Designing a minibinder against a bacterial peptidyl-prolyl cis-trans isomerase

The target was a bacterial peptidyl-prolyl cis-trans isomerase, with this sequence: MDNPMVLLETPEGEILIELFPDKAPKTVENFLQYVDSEFYDGTLFHRVIKGFMIQTGGVTFSMEEKETRDPIENEAGNGLKNTEGTVAMGRLPDPHSATSQFFINVADNPDLDHTGEEDENFGYCVFGEVIDGMDVAVKISKSKTKSYQGFDDVPVDPVSVITARRFE

The starting binder had this sequence: SLSEEEKEELREEFRFVKKIMYKQFQEMLEILWALREEGASPEAVRAQEQAIENYLEAYEEVRRYYLRRLRQ

Computed backbone of the complex, before any changes:
Amino acid sequence: MDNPMVLLETPEGEILIELFPDKAPKTVENFLQYVDSEFYDGTLFHRVIKGFMIQTGGVTFSMEEKETRDPIENEAGNGLKNTEGTVAMGRLPDPHSATSQFFINVADNPDLDHTGEEDENFGYCVFGEVIDGMDVAVKISKSKTKSYQGFDDVPVDPVSVITARRFE
Amino acid sequence: SLSEEEKEELREEFRFVKKIMYKQFQEMLEILWALREEGASPEAVRAQEQAIENYLEAYEEVRRYYLRRLRQ
């Protein structure tokens, strides 16, 4: 059985992500529910930090947070590390608060890894990996940024997910 | 049923259409943000938001068209 794949279409090009349901079953199920409902269409890469990551999946092209499904259990203890090209869930300070937002690591980010059960050590759940279009992710990561409407690290020229769909 | 040559021509056509439509989508986003920074009326901002939403739906129809043809 092959792992699911999701194609992100952006104005800068396509990013193909392989998902790891054997390592992050609840996270992958949650992510695919958002994909299958076309939730990600028109969401921005609203937080972009050069040499770190690009984050999307929660904020509309109008800079409004989208209403989400309930939070999921954080599966960061699954042994996958936040290395360059991996895809992980965004969240609030509560480790078990991830909903729709996700990010692509554009560097090795070991500070994001699960190292313990305490909140500050719980880390961010890797659930997938870019298998094509990493150059697109890197290009987005180099966007000039500003503070905008209460958000930091917002690309000056907006970049969004046009669609996110299962790839066959 | 399409030959492999015909499928490849269709893939090239789809790639070209996507480049055009991605560029237009990006321009529509830039217009929206410019309207907001200029303090345009709520009505003008909402009209541009609706235009972007309509464009996303139009792109999905184009995407479905090409995927259906490639399955043949």

All the structures and binding effects described here were predicted by computation, and none was measured.

The first candidate carried Y59F, and its predicted effect was negative. Tyr59, on the binder's second helix, had rested against the target's Glu9, Ile162 and Thr163 and made a hydrogen bond to Glu9. Phenylalanine kept the ring and the packing but lacked the hydroxyl, so the missing hydrogen bond was the likely cost. The starting design remained the reference, meaning the best design so far.

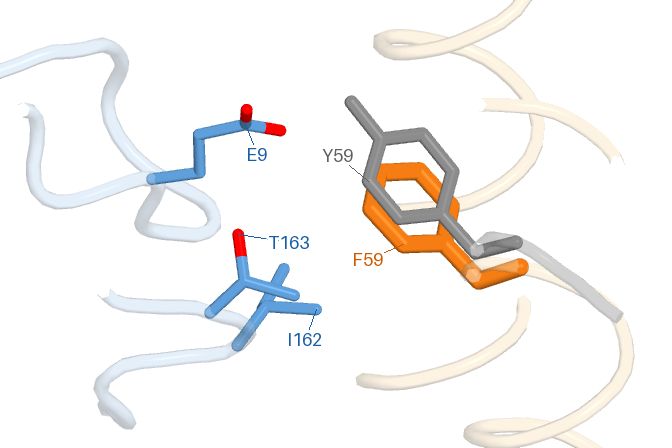
Y59F is shown beside the target's Glu9, Ile162 and Thr163, with the old side chain in gray, the new one in orange and target residues in blue. Each close-up shows one of several predicted models, with close polar atoms joined by dashes; the text counts only contacts that most of the models share.

With E37M, on the first helix, the modelled interaction got weaker. The binder's Glu37 had only grazed the target's Lys146 and Tyr148. Methionine settled against Tyr148, but the binder's Trp33 lost its hydrogen bond to the backbone of target Phe61. That loss, or the removal of a negative charge near Lys146, may have outweighed the new packing.

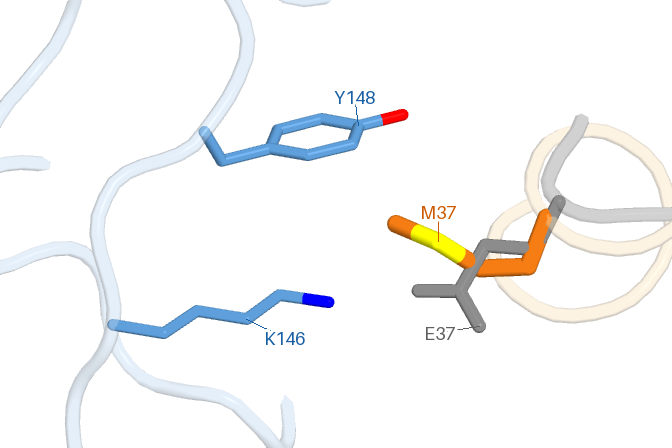
E37M is shown with the target's Lys146 and Tyr148.

E49Y was disfavored by the calculation. Glu49, on the binder's second helix, had lain against the target's Phe61 and formed a hydrogen bond with Ser62. Tyrosine touched both of these loop residues but made no such bond, which suggested that extra aromatic surface was a poor substitute for a well-placed polar group.

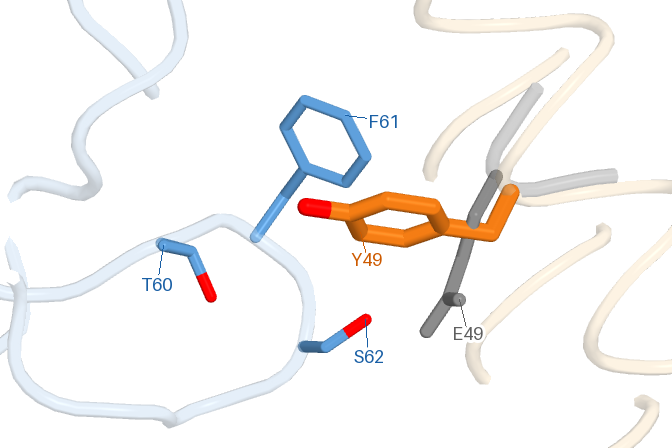
E49Y is shown with the target's Thr60, Phe61 and Ser62.

Next came E60T, for which the predicted effect was positive. Glu60, on the binder's second helix, had formed a salt bridge with the target's Arg165, but it also sat near the like charge of target Glu38. The small, neutral threonine only brushed Asp41, Thr163 and Arg165. Meanwhile the binder's Leu56 reached target Asp41, and its Phe25 lost contact with Pro11 and Ser160. Relief from repulsion was plausibly worth more than the salt bridge. This candidate became the reference.

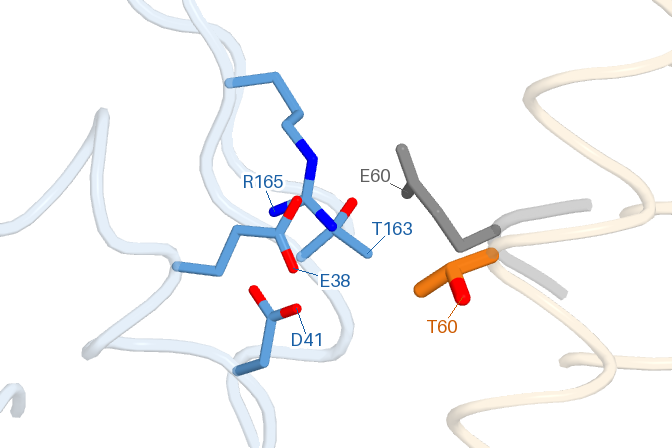
E60T is shown with the target's Glu38, Asp41, Thr163 and Arg165.

W33L made the modelled interaction weaker. Trp33, on the binder's first helix, had spread across the target's Leu44, Met63, Tyr148, Val154 and Pro158 and donated a hydrogen bond to the Phe61 backbone. Leucine held on to Pro158 alone. The binder's Arg36 picked up a bond to that backbone and its Phe25 regained target Ser160, but these apparently could not replace the broad indole ring.

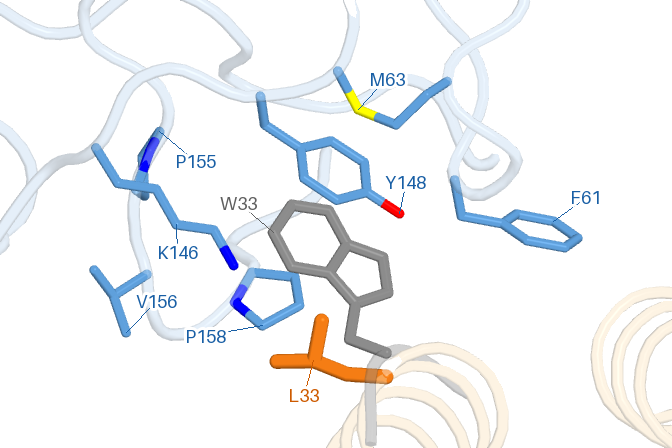
W33L is shown with the target's Phe61, Met63, Lys146, Tyr148, Pro155, Val156 and Pro158.

The calculation was essentially indifferent to I52M. Both side chains leaned on the target's Phe61 from the second helix. Around them, the binder's Thr60 gained a hydrogen bond to Arg165 and its Phe25 moved from Ile162 to Phe61, while its Glu53 and Leu56 lost their packing. These shifts seemed to cancel, and the reference kept isoleucine.

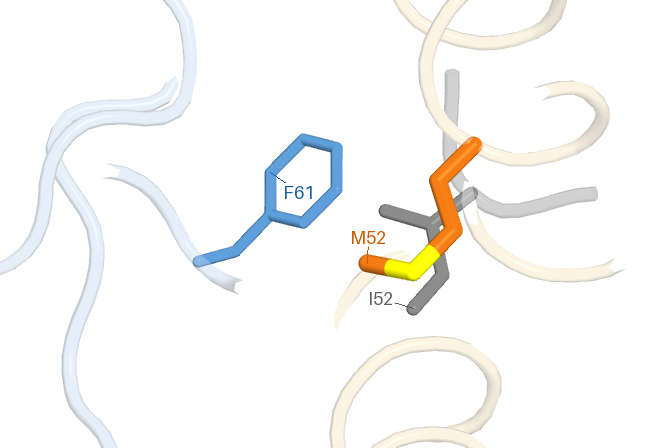
I52M is shown with the target's Phe61.

L56I was favored by the calculation. Leu56, on the binder's second helix, had touched the target's Asp41 and Ile162, whereas isoleucine touched only Asp41, so the local contacts did not explain the gain. Elsewhere, the binder's Lys18 gained a salt bridge to Glu9, its Phe25 returned to Pro11, and its Trp33 lay against Phe61. Trp33 also let go of Val154, and Trp33 and Arg36 each lost a hydrogen bond to the target's backbone. The different branching may have seated the helices better overall. L56I joined E60T in the reference.

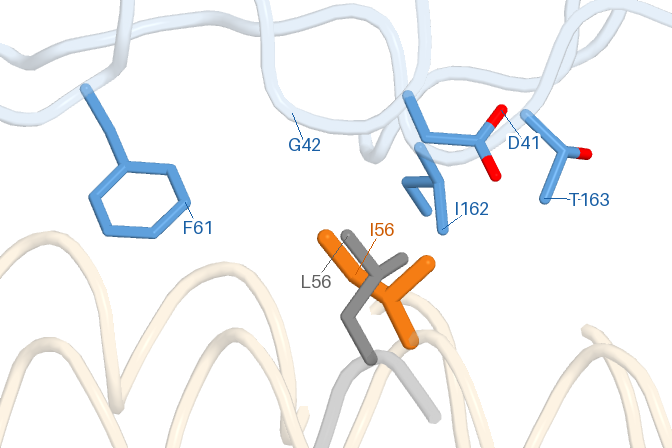
L56I is shown with the target's Asp41, Gly42, Phe61, Ile162 and Thr163.

For Y22H/I56A, the predicted effect was strongly negative. Histidine, on the binder's first helix, preserved Tyr22's hydrogen bond to target Glu9 and its contact with Ile162, but no longer covered Pro11 and Gly13. Ala56 lost hold of Asp41. The contacts that Lys18, Phe25 and Trp33 had gained with L56I also vanished, although some older ones returned. Shrinking both side chains probably loosened the fit, but the cost could not be divided between them.

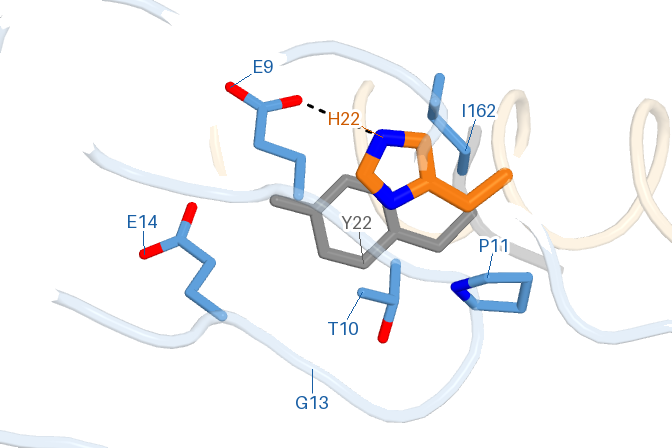
The Y22H mutation is shown with the target's Glu9, Thr10, Pro11, Gly13, Glu14 and Ile162.

R71A left the modelled interaction about where it was. Near the end of the binder's second helix, neither arginine nor alanine made lasting contact with the target, so there was presumably little to gain or lose. The mutation was not kept.

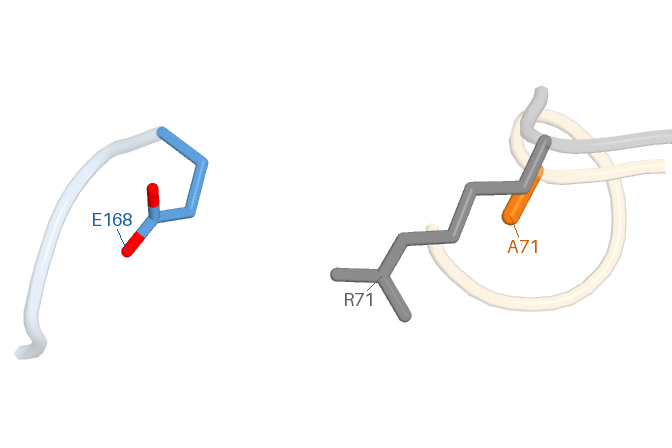
R71A is shown with the target's Glu168.

W33L was then tried on the reference that now included Ile56, and the calculation again disfavored it. Here the binder's tryptophan had covered the target's Leu44, Phe61, Met63, Tyr148 and Pro158, while leucine merely skimmed Lys146, Val156 and Pro158. The binder's Tyr22 gained a hydrogen bond to Glu14, and its Glu30 was no longer near the like charge of Asp157, but neither made up the difference. In both settings, leucine looked too small for this hydrophobic patch.

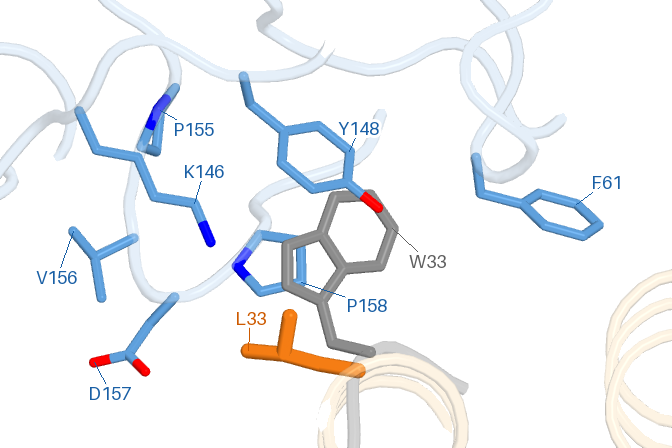
W33L is shown with the target's Phe61, Lys146, Tyr148, Pro155, Val156, Asp157 and Pro158.

The pair F25Y/Q26K, on the first helix, made the modelled interaction stronger. The binder's Tyr25 kept the ring contacts with target Pro11 and Ile162 and added a hydrogen bond to Ser160. Lys26 stayed against Pro11, exchanging glutamine's hydrogen bond to the Pro158 backbone for a salt bridge with Glu12. The binder's Tyr22 also engaged Glu14. Each mutation had added a polar partner while keeping its packing, a plausible recipe, though neither was tested alone. Both went into the reference.

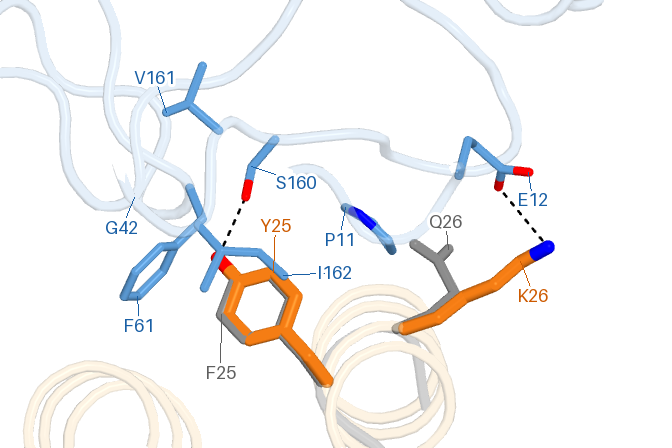
F25Y/Q26K is shown with the target's Pro11, Glu12, Gly42, Phe61, Ser160, Val161 and Ile162.

K26H/E49L was heavily disfavored by the calculation. The binder could not be placed reliably on the target, so there were no new contacts to interpret. In the reference, its Lys26 had paired with target Glu12 and its Glu49 with Ser62. Histidine is shorter than lysine and mostly uncharged, and leucine's side chain cannot form hydrogen bonds, so either mutation or both could have been responsible.

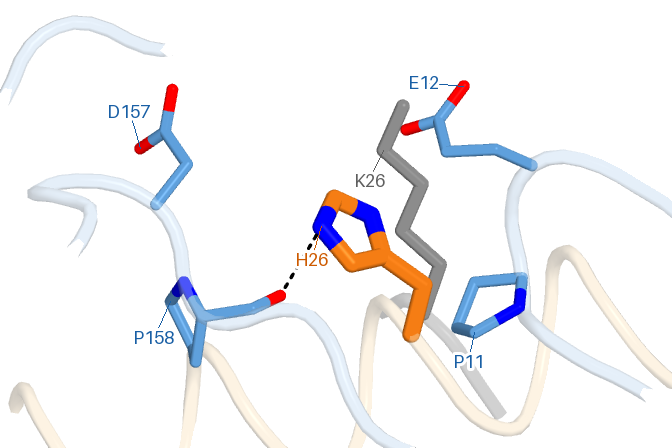
The K26H mutation is shown with the target's Pro11, Glu12, Asp157 and Pro158.

With L29E/E49D, the modelled interaction became much weaker. Leu29, on the binder's first helix, had spanned the target's Phe61 and Pro158. Glutamate kept Phe61 and formed hydrogen bonds with Ser160, but gave up Pro158. The shorter Asp49 fell away from Phe61 and Ser62. The binder's Lys18 also lost its bridge to Glu9, and its Tyr22 lost Glu14. A charge in a hydrophobic spot and too short a reach at position 49 were both possible causes.

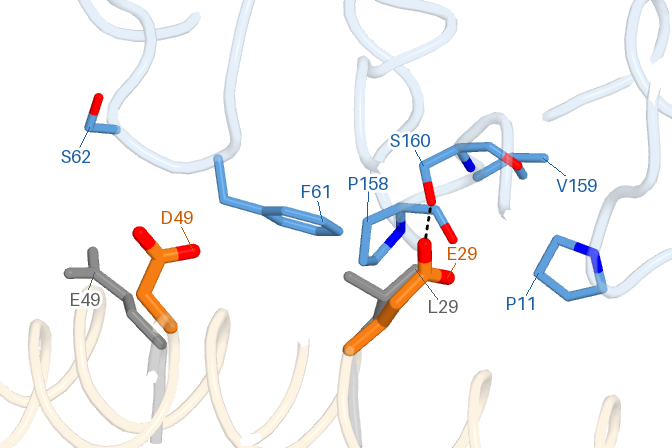
L29E/E49D is shown with the target's Pro11, Phe61, Ser62, Pro158, Val159 and Ser160.

The predicted effect of K18R was neutral. Lys18, on the binder's first helix, had formed salt bridges with the target's Glu9 and Glu14, while arginine paired with Glu14 only. A positive charge beside this acidic strand surface seemed to serve in either form, and lysine stayed.

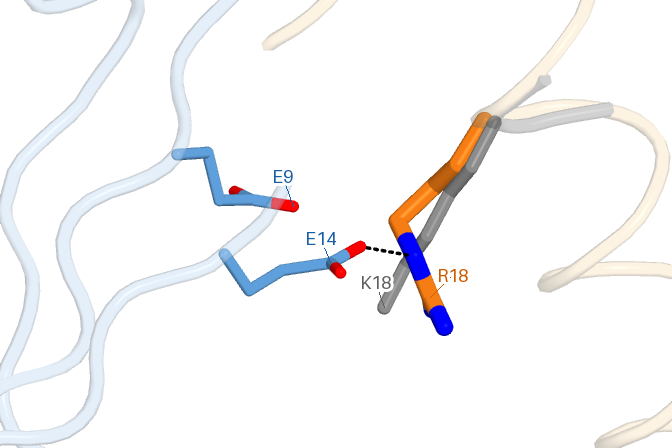
K18R is shown with the target's Glu9 and Glu14.

R63M had a large negative predicted effect. Arg63, on the binder's second helix, had formed a salt bridge with the target's Glu9 while lying against target Arg165, despite their like charges. Methionine kept that packing and removed the repulsion, but the bridge was gone, and the binder's Tyr22 lost its hold on Glu14. In contrast to position 60, the attraction here appeared to be worth much more than the repulsion cost.

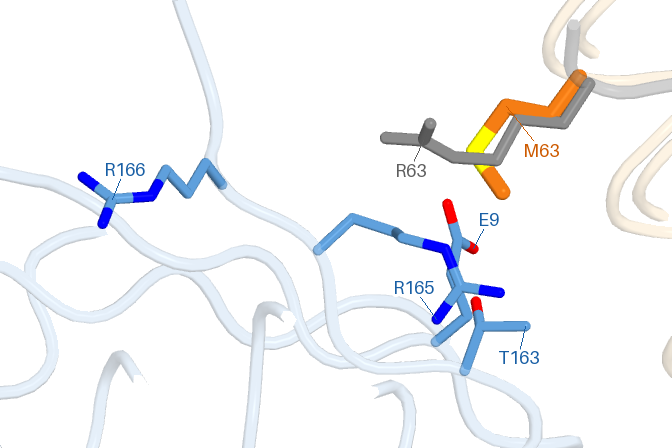
R63M is shown with the target's Glu9, Thr163, Arg165 and Arg166.

The calculation disfavored K26F. The binder's lysine had run along the target's Pro11 and paired with Glu12, whereas phenylalanine made only glancing contact with Pro11, Asp157 and Pro158. As a single mutation, this gave clearer evidence that a flexible, positive side chain suited these acidic loops better than an aromatic ring.

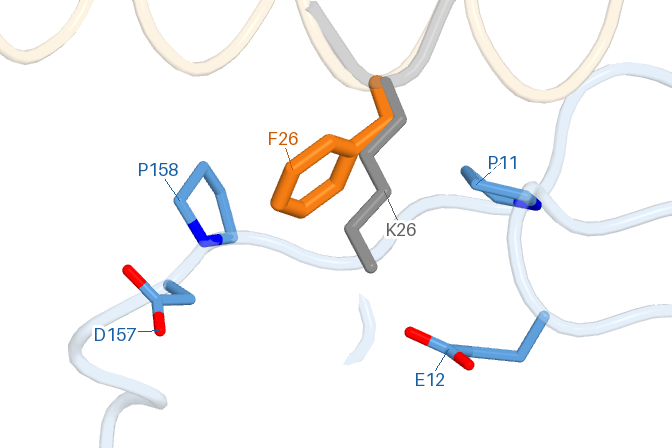
K26F is shown with the target's Pro11, Glu12, Asp157 and Pro158.

Under Y22V/L32F, the modelled interaction weakened. The binder's Val22 still touched target Pro11 and Ile162, but lost tyrosine's hydrogen bonds to Glu9 and Glu14 and its cover of Gly13. Phe32, also on the first helix, added Ser62 to leucine's contact with Phe61. The binder's Lys18 lost its bridge to Glu9, and its Trp33 and Arg36 rearranged along the Phe61 loop. Losing tyrosine was a plausible cause, but the two mutations were not separated, and neither was kept.

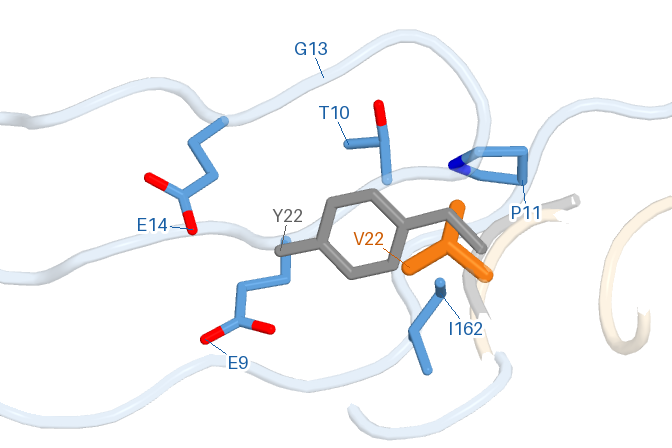
The Y22V mutation is shown with the target's Glu9, Thr10, Pro11, Gly13, Glu14 and Ile162.

The best design overall was therefore the reference carrying F25Y/Q26K/L56I/E60T. The calculation favored it by a wide margin over the start and modelled its interface with confidence. Its sequence was: SLSEEEKEELREEFRFVKKIMYKQYKEMLEILWALREEGASPEAVRAQEQAIENYIEAYTEVRRYYLRRLRQ

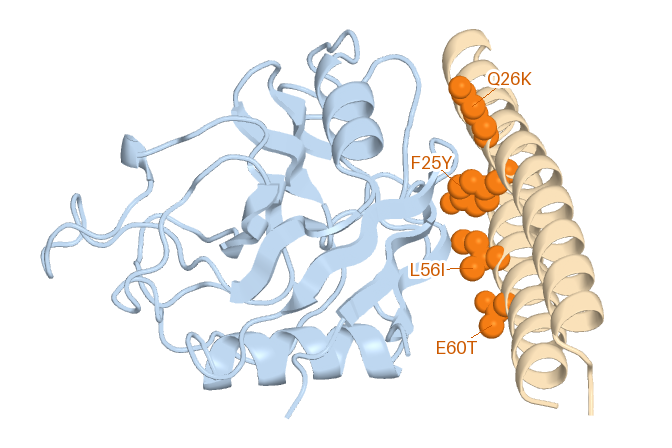
The whole final complex is shown with the target in pale blue, the binder in pale orange and the side chains that differ from the start as orange spheres.

Taken together, the predictions favored a binder that met the target's acidic Glu9, Glu12 and Glu14 with positive charges and hydrogen-bond donors. That meant arginine at binder position 63, lysine at 26, lysine or arginine at 18, and tyrosine at 59. Tyrosines at 22 and 25 covered the target's Pro11 and Ile162 while offering their hydroxyls, although the evidence for them came from paired mutations.

Around the target's Phe61 and Pro158, the predictions favored the large ring of the binder's Trp33, accompanied by Leu29, Leu32 and isoleucine or methionine at 52, with Glu49 reaching target Ser62. Isoleucine was preferred to leucine at binder position 56. At 60, a neutral threonine was preferred to glutamate, and in the best design it formed a hydrogen bond with target Arg165.

What the predictions argued against was shrinking the binder's aromatic anchors, placing a negative charge beside the target's Glu38, and trading well-placed polar groups for hydrophobic bulk at binder positions 26, 37, 49, 59 and 63.